Design review of an antibody Fv against a Burkholderiaceae bacteriophage protein

The starting design is an antibody Fv whose heavy-chain and light-chain variable domains sit across strands and loops of a bacteriophage protein from Burkholderiaceae, possibly a single domain of it.

Target sequence: MSYELPRAAKLKKQVESKYIGLDAGRTHKAGKKVKVQRSPAEPGLFIIWFGKTEIAKVPALQLSETIEYIDGRPVL

Starting design: VH: QVQLQQWGAGLLKPSETLSLTCAVYGGSISSYAWSWIRQPPGKGLEWIGEISVGVKPNYNPSLKSRVTMSVDTSKNQFSLKVSSVTAADTAVYFCARVSGHSMALDVWGKGTTVTVSS VL: QSVLTQPPSASGTPGQRVSISCSGSSSNIGEMYVWWYQQLPGTAPKLLIFNDNKRPSGVPDRFSGSKSGTSASLAISGLRSEDEADYYCAAFDPVLFARVFGTGTKVTVL

Computed backbone of the complex, before any changes:
């Protein structure tokens, strides 16, 4: 199965990001526009992109409380 | 200011394991992510993978089954292993630093030539 | 494997402007930053441009980068003999979750 492109979303709550490849990051508030994809590397995780260099990894069970898609699609 | 020195065995037989080490001078290995890139003779660059302390390594999907990377914080070094080599693994191998805010490969080692006999 | 496409060569005379294209996809160049690397003969690559159009300290302002849609471009103005090298674009591809490099362009100064 081909992986899907990251989909536009916004945060429902505060999320901590990390710069990709570092154990350092910053805090982002609810309402922040992000892009969300299933992790190609780690089954059961979703990746939230904050811009082009920062991510957060979120388990699938926590996704619906964390983000909402801008196009109105339901979160799994 | 940050400099990378790399070394490892340069001549291998098919099925052997390639093993390379990169030492970091002028900075802490714990502060950045680190990458391996290779370049077959007369060809372009191919990303192998990258690693940092406390973060699960990320490998090129095409090589993932044969690649292992590690970090030794006490020696300020990181390493690459590629198992089951063939002639297709003949290349110059580079280590590089990943910039923390841009993800750019902003410091490079000088390269190590690895030849796998046919 | 997904790669970024570059012309195999480009040339110009001293003082001219040379441009190198880099064609990608919506998953890489369309979503992510583009980097450019210069590789002088027999040496390791060196970061030339990051974040589409920014120069590291020590890179002359005659090197510039740009991006439109799923394509990027490196321009070298005031071409000099020392610019004769191979040039690679690069980007992260979130679908592969991997770095991808361009096919490379050899710049020749005539």

Every structure and binding effect described here is a computational prediction, not a measurement. Residues are numbered sequentially along each chain, without an antibody numbering scheme.

The heavy chain lies mainly along target residues Y19 to G21. Heavy-chain H101 rests on target Y19, heavy-chain M103 spans target I20 and T53, and heavy-chain A33 and S52 meet target G21. Light-chain F92, P94 and F97 cover a largely hydrophobic patch formed by target I20, P40, I47 and W49. Light-chain E31 forms a salt bridge with target K35, while light-chain M32 and Y33 lie against target K52.

In trial 1, with heavy-chain H101R in place, the binder is predicted to outbind the starting design. The histidine in CDR-H3 only packs against target Y19. Arginine keeps that packing, adds a hydrogen bond to Y19 and bonds through its backbone to target T53. Its reach and hydrogen-bond donors plausibly suit the tyrosine, and the replacement is carried forward in the working design.

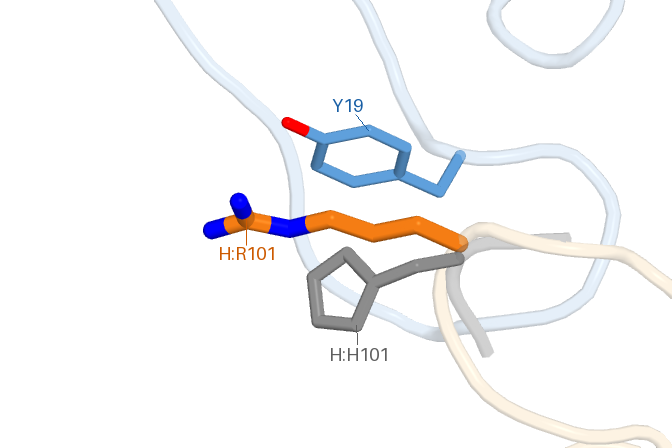
Heavy-chain H101R beside target Y19, with the old side chain in gray, the new one in orange and the target in blue. These views use one predicted model apiece and draw its polar contacts as dashes; the text follows the consensus of the predictions, so the two can differ.

Trial 2 introduces heavy-chain S31L, which has no appreciable effect on predicted binding. Serine and leucine alike only graze target L22 from CDR-H1, so the added hydrophobic bulk appears to go unused. Serine stays.

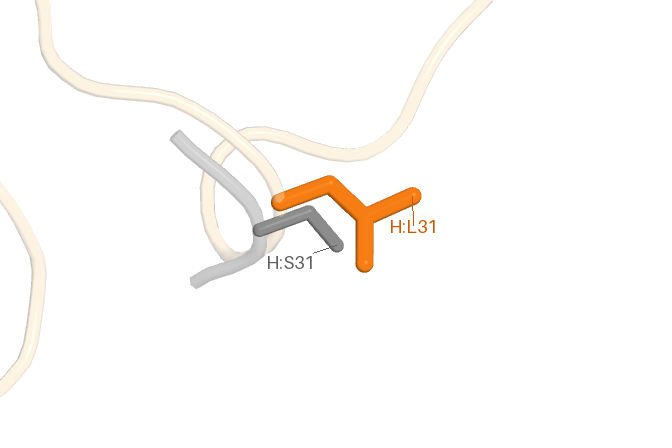
Heavy-chain S31L, with no target residue near enough to draw.

Introduce heavy-chain R101G and light-chain R99K, as trial 3 does, and the result is a predicted decline in binding. Glycine gives up the hydrogen bonds and the packing on target Y19, and only brushes target T53. Neither side chain at light-chain position 99 in CDR-L3 holds a target contact. Heavy-chain V55 gains packing on target L22 and heavy-chain K56 a salt bridge to target E42, but these do not compensate. The lost arginine contacts are a plausible cost, though the replacements are not separated. Neither is kept.

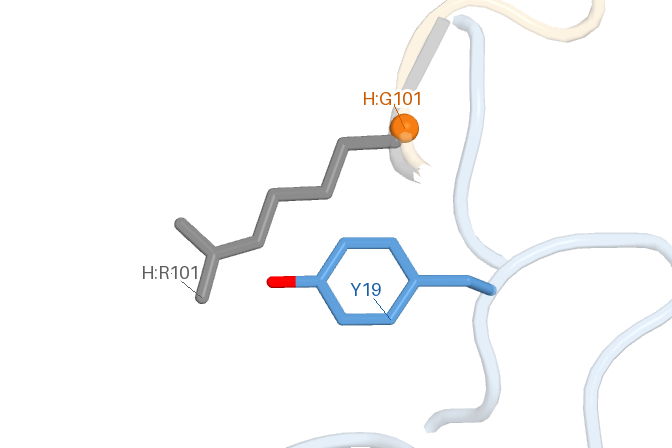
Heavy-chain R101G beside target Y19.

In trial 4, the light-chain V95M replacement does not noticeably alter computed affinity. Methionine extends this CDR-L3 contact from target Y3 to L5 as well, while heavy-chain R101 loses its backbone bond to target T53. Gain and loss may cancel, and the working design is unchanged.

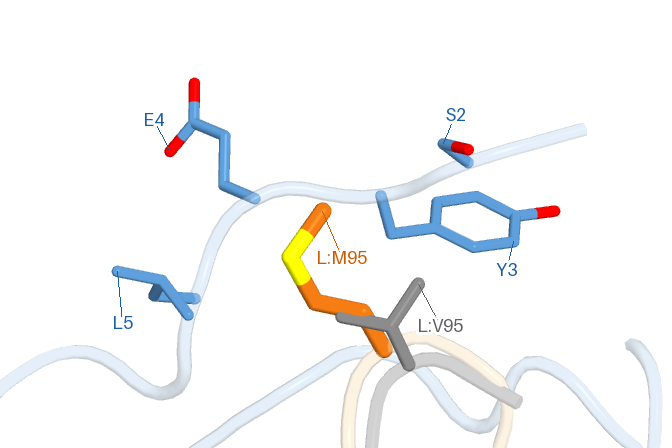
Light-chain V95M with target S2, Y3, E4 and L5.

With heavy-chain S30A in place in trial 5, the binder is expected to match the working design. This CDR-H1 position has no lasting hold on the target with either residue, so removing the hydroxyl seems to cost nothing. The replacement is not adopted.

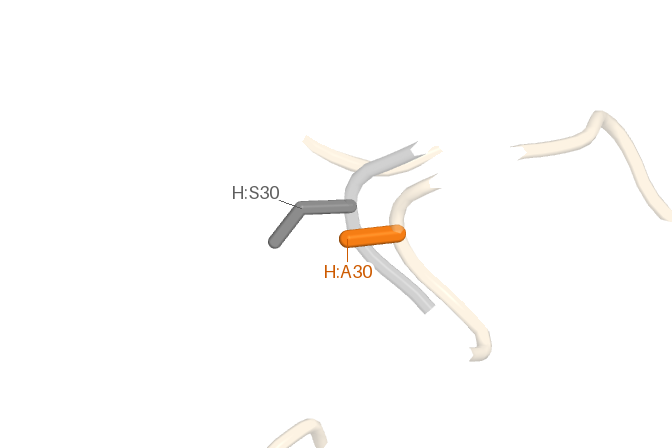
Heavy-chain S30A, with no target residue in drawing range.

When introduced in trial 6, light-chain F97W improves predicted binding. Phenylalanine at this CDR-L3 position touches target P40 and I47 in the working design. Tryptophan retains both and also reaches target A41, W49 and I55, and light-chain E31 picks up packing on target P6. The larger indole ring probably fills the hydrophobic patch more completely. W97 joins the working design.

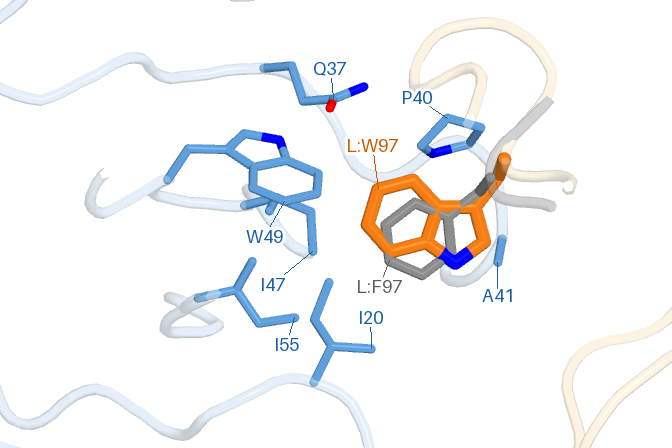
Light-chain F97W among target I20, Q37, P40, A41, I47, W49 and I55.

Trial 7 pairs light-chain P94I with light-chain V95I, and what follows is a modelled improvement in binding. In CDR-L3, I94 preserves the proline's packing on target P6 and its backbone hydrogen bond to target Q37, and adds contact with target W49. I95 trades the valine's packing on target L5 for glancing contacts.

The heavy-chain contacts change too. Heavy-chain S52 bonds to the backbone of target G21 and heavy-chain V55 settles on target G21 and L22, while heavy-chain A33 loses its hold on G21 and heavy-chain R101 its backbone bond to target T53. Better cover of target W49 may contribute, but neither replacement can be credited alone. Both are carried forward.

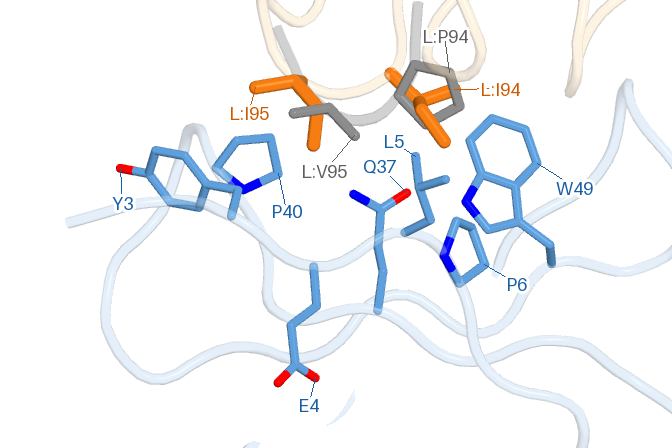
Light-chain P94I and V95I with target Y3, E4, L5, P6, Q37, P40 and W49.

In trial 8, heavy-chain V55H and light-chain E31I together decrease predicted affinity. In CDR-H2, valine lies across target G21, L22 and D23, whereas histidine scarcely reaches D23. In CDR-L1, isoleucine still touches target P6 but cannot replace the glutamate's salt bridge to target K35. The binder also shifts, and heavy-chain S52 loses its bond to target G21. Either replacement could be responsible, and both are dropped.

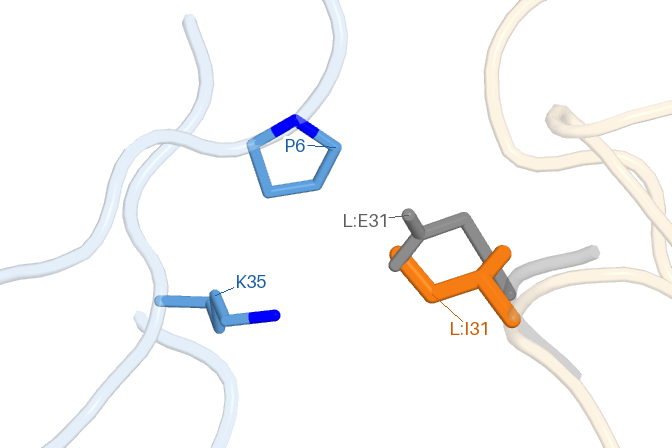
Light-chain E31I beside target P6 and K35.

Carrying heavy-chain G54E in trial 9, the binder is predicted to be about level with the working design. Glycine in CDR-H2 hardly meets target D23. Glutamate packs against it, but brings like charges together, and heavy-chain V55 loses its own contact with that aspartate. These costs may offset the new packing, and glycine remains.

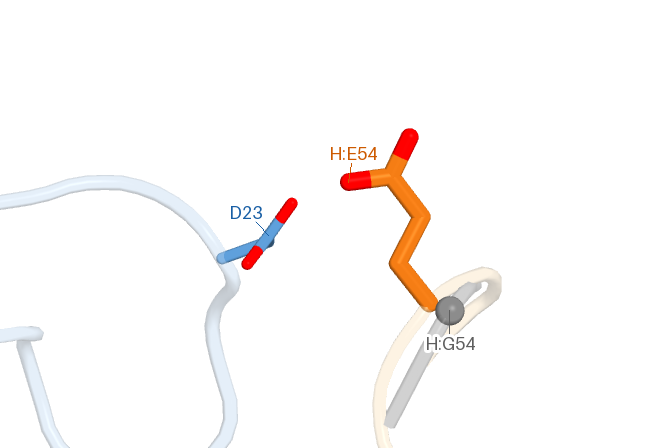
Heavy-chain G54E beside target D23.

Heavy-chain Y32I, introduced in trial 10, has essentially no effect on computed binding. Both side chains only skim target L22 from CDR-H1, which suggests that the aromatic ring contributes little to the interface. The working design keeps tyrosine.

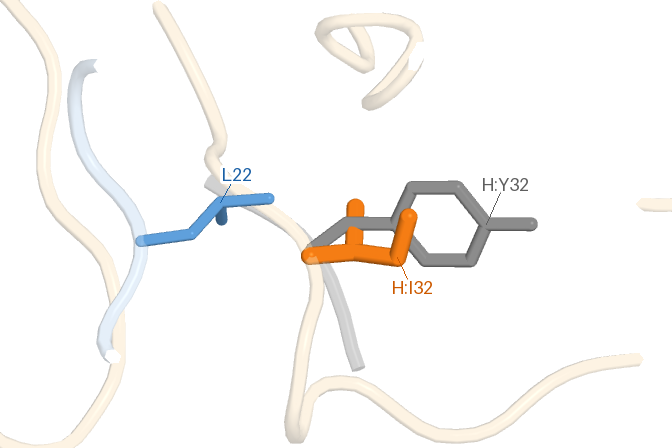
Heavy-chain Y32I near target L22.

Trial 11 brings in heavy-chain G100R, and there is no real shift in predicted binding. Glycine in CDR-H3 makes faint contact with target Y19 and L22, while arginine packs on L22. Its charge finds no partner, which may be why the added contact brings no benefit. It is not retained.

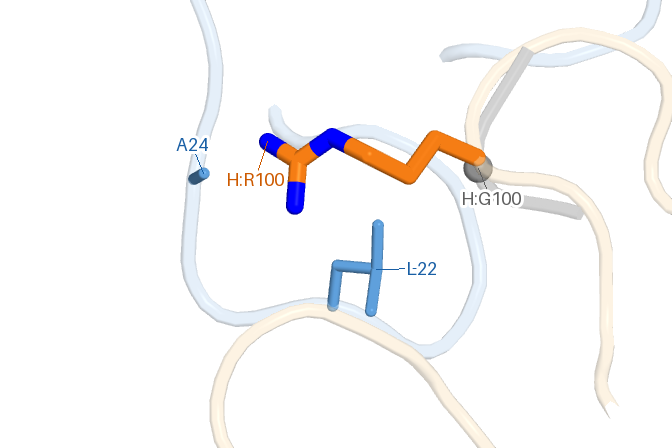
Heavy-chain G100R with target L22 and A24.

In trial 12, the heavy-chain V55M replacement leaves modelled affinity about where it is. Methionine keeps the valine's contacts with target L22 and D23 and exchanges target G21 for K18. Either nonpolar side chain seems able to cover this loop, and valine stays.

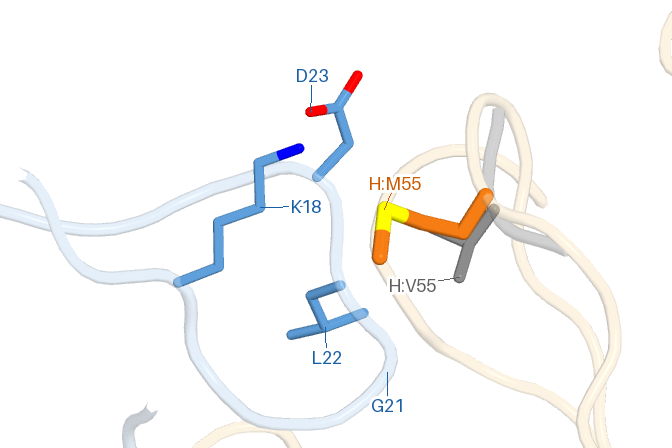
Heavy-chain V55M with target K18, G21, L22 and D23.

With heavy-chain M103R and light-chain W97F in place in trial 13, the binder is predicted to fall far short of the working design. Arginine in CDR-H3 still packs on target I20 and bonds to its backbone, but loses the methionine's contact with target T53. Phenylalanine gives up target I20, A41 and I55. A new backbone hydrogen bond from light-chain E31 to target K52 does not make up the difference. Undoing the gain of trial 6 probably hurts, and a charge beside hydrophobic target I20 may add to the loss. Neither replacement is kept.

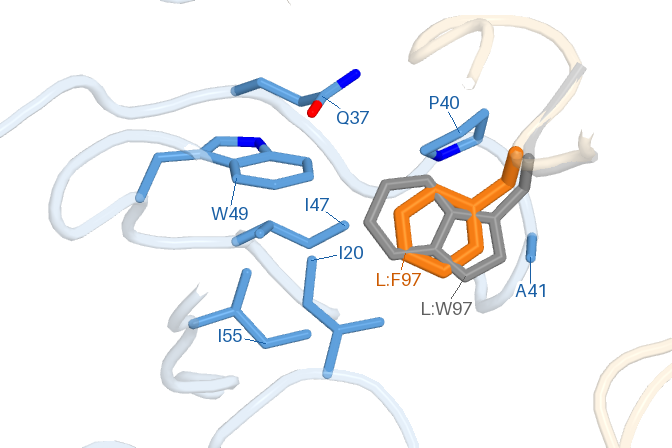
Light-chain W97F among target I20, Q37, P40, A41, I47, W49 and I55.

When introduced in trial 14, heavy-chain S52R severely impairs predicted binding. Serine in CDR-H2 hydrogen-bonds to the backbone of target G21. Arginine bonds instead to the backbone of target Y19 and L22 and packs on L22, but the binder moves and heavy-chain V55 comes away from target G21 and D23. The likely reading is that the long side chain cannot fit without disturbing its neighbors, whatever bonds it makes itself. Serine is retained.

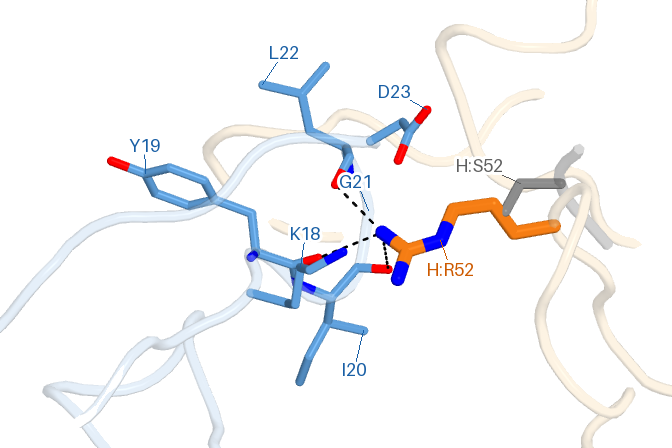
Heavy-chain S52R along target residues K18 to D23.

Introduce heavy-chain A33S in trial 15 and expected binding holds roughly steady. Alanine in CDR-H1 lightly touches target G21 and L22, and serine forms a hydrogen bond to the G21 backbone. That bond may only repay the cost of taking a hydroxyl out of water. Alanine stays.

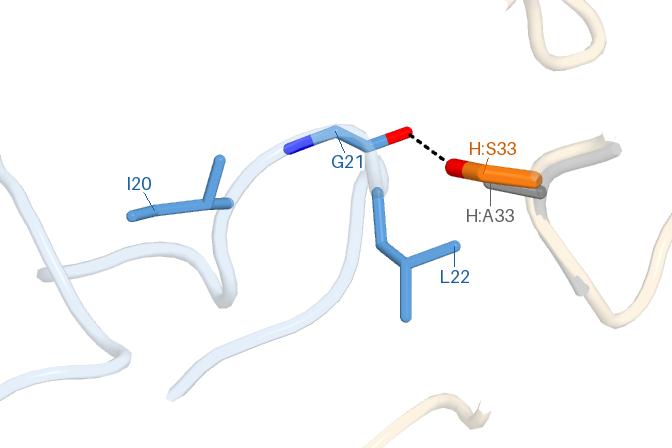
Heavy-chain A33S with target I20, G21 and L22.

In trial 16, light-chain M32Q and light-chain W97F together lower computed affinity. Glutamine in CDR-L1 stays against target W49 and exchanges the methionine's packing on target K52 for a bond to its backbone. Phenylalanine again loses target I20, A41 and I55, while heavy-chain R101 regains its backbone bond to target T53. The decline fits the preference for tryptophan seen in trial 6, but leaves the effect of glutamine alone unknown. Both replacements are discarded.

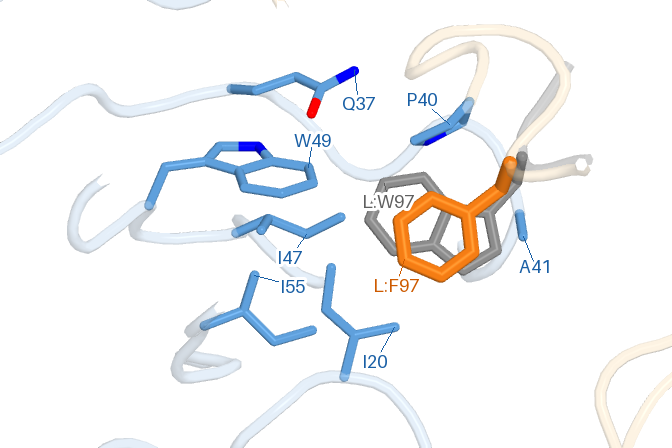
Light-chain W97F shown with target I20, Q37, P40, A41, I47, W49 and I55.

The best design overall is the one from trial 7, carrying heavy-chain H101R and light-chain P94I, V95I and F97W. It is predicted to bind far better than the starting design, and its interface is modelled with confidence.

Final design: VH: QVQLQQWGAGLLKPSETLSLTCAVYGGSISSYAWSWIRQPPGKGLEWIGEISVGVKPNYNPSLKSRVTMSVDTSKNQFSLKVSSVTAADTAVYFCARVSGRSMALDVWGKGTTVTVSS VL: QSVLTQPPSASGTPGQRVSISCSGSSSNIGEMYVWWYQQLPGTAPKLLIFNDNKRPSGVPDRFSGSKSGTSASLAISGLRSEDEADYYCAAFDIILWARVFGTGTKVTVL

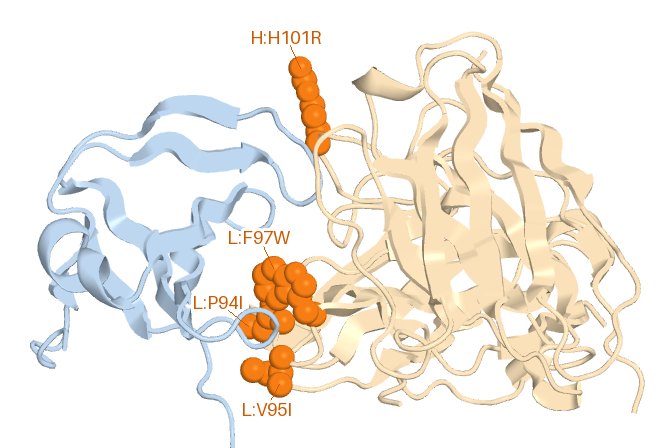
The final complex, with the target in pale blue, the binder in pale orange and the side chains that differ from the start as orange spheres.

The predictions favor broad hydrophobic cover of the patch around target I20, P40, I47, W49 and I55. Tryptophan at light-chain 97 has the clearest support, and isoleucines at light-chain 94 and 95 are supported as a pair. Light-chain M32, Y33 and F92 and heavy-chain M103 extend the packing over target I20, W49, K52 and T53, and acidic light-chain E31 pairs with target K35, though none of these is varied alone.

Along the target loop from G21 to D23, the predictions favor a small hydrogen-bonding residue at heavy-chain 52 and accept valine or methionine at heavy-chain 55. They prefer arginine to histidine at heavy-chain 101, although its early contacts are not among the steady ones in the final model, so the reason is uncertain. The replacements tried at heavy-chain 30 to 33, 54 and 100 bring no predicted gain. The clearest thing to avoid is a long, charged side chain at heavy-chain 52. The predictions also disfavor a smaller ring at light-chain 97, and combinations that put a charge at heavy-chain 103, strip the side chain from heavy-chain 101, or sacrifice the salt bridge to target K35 along with the loop packing.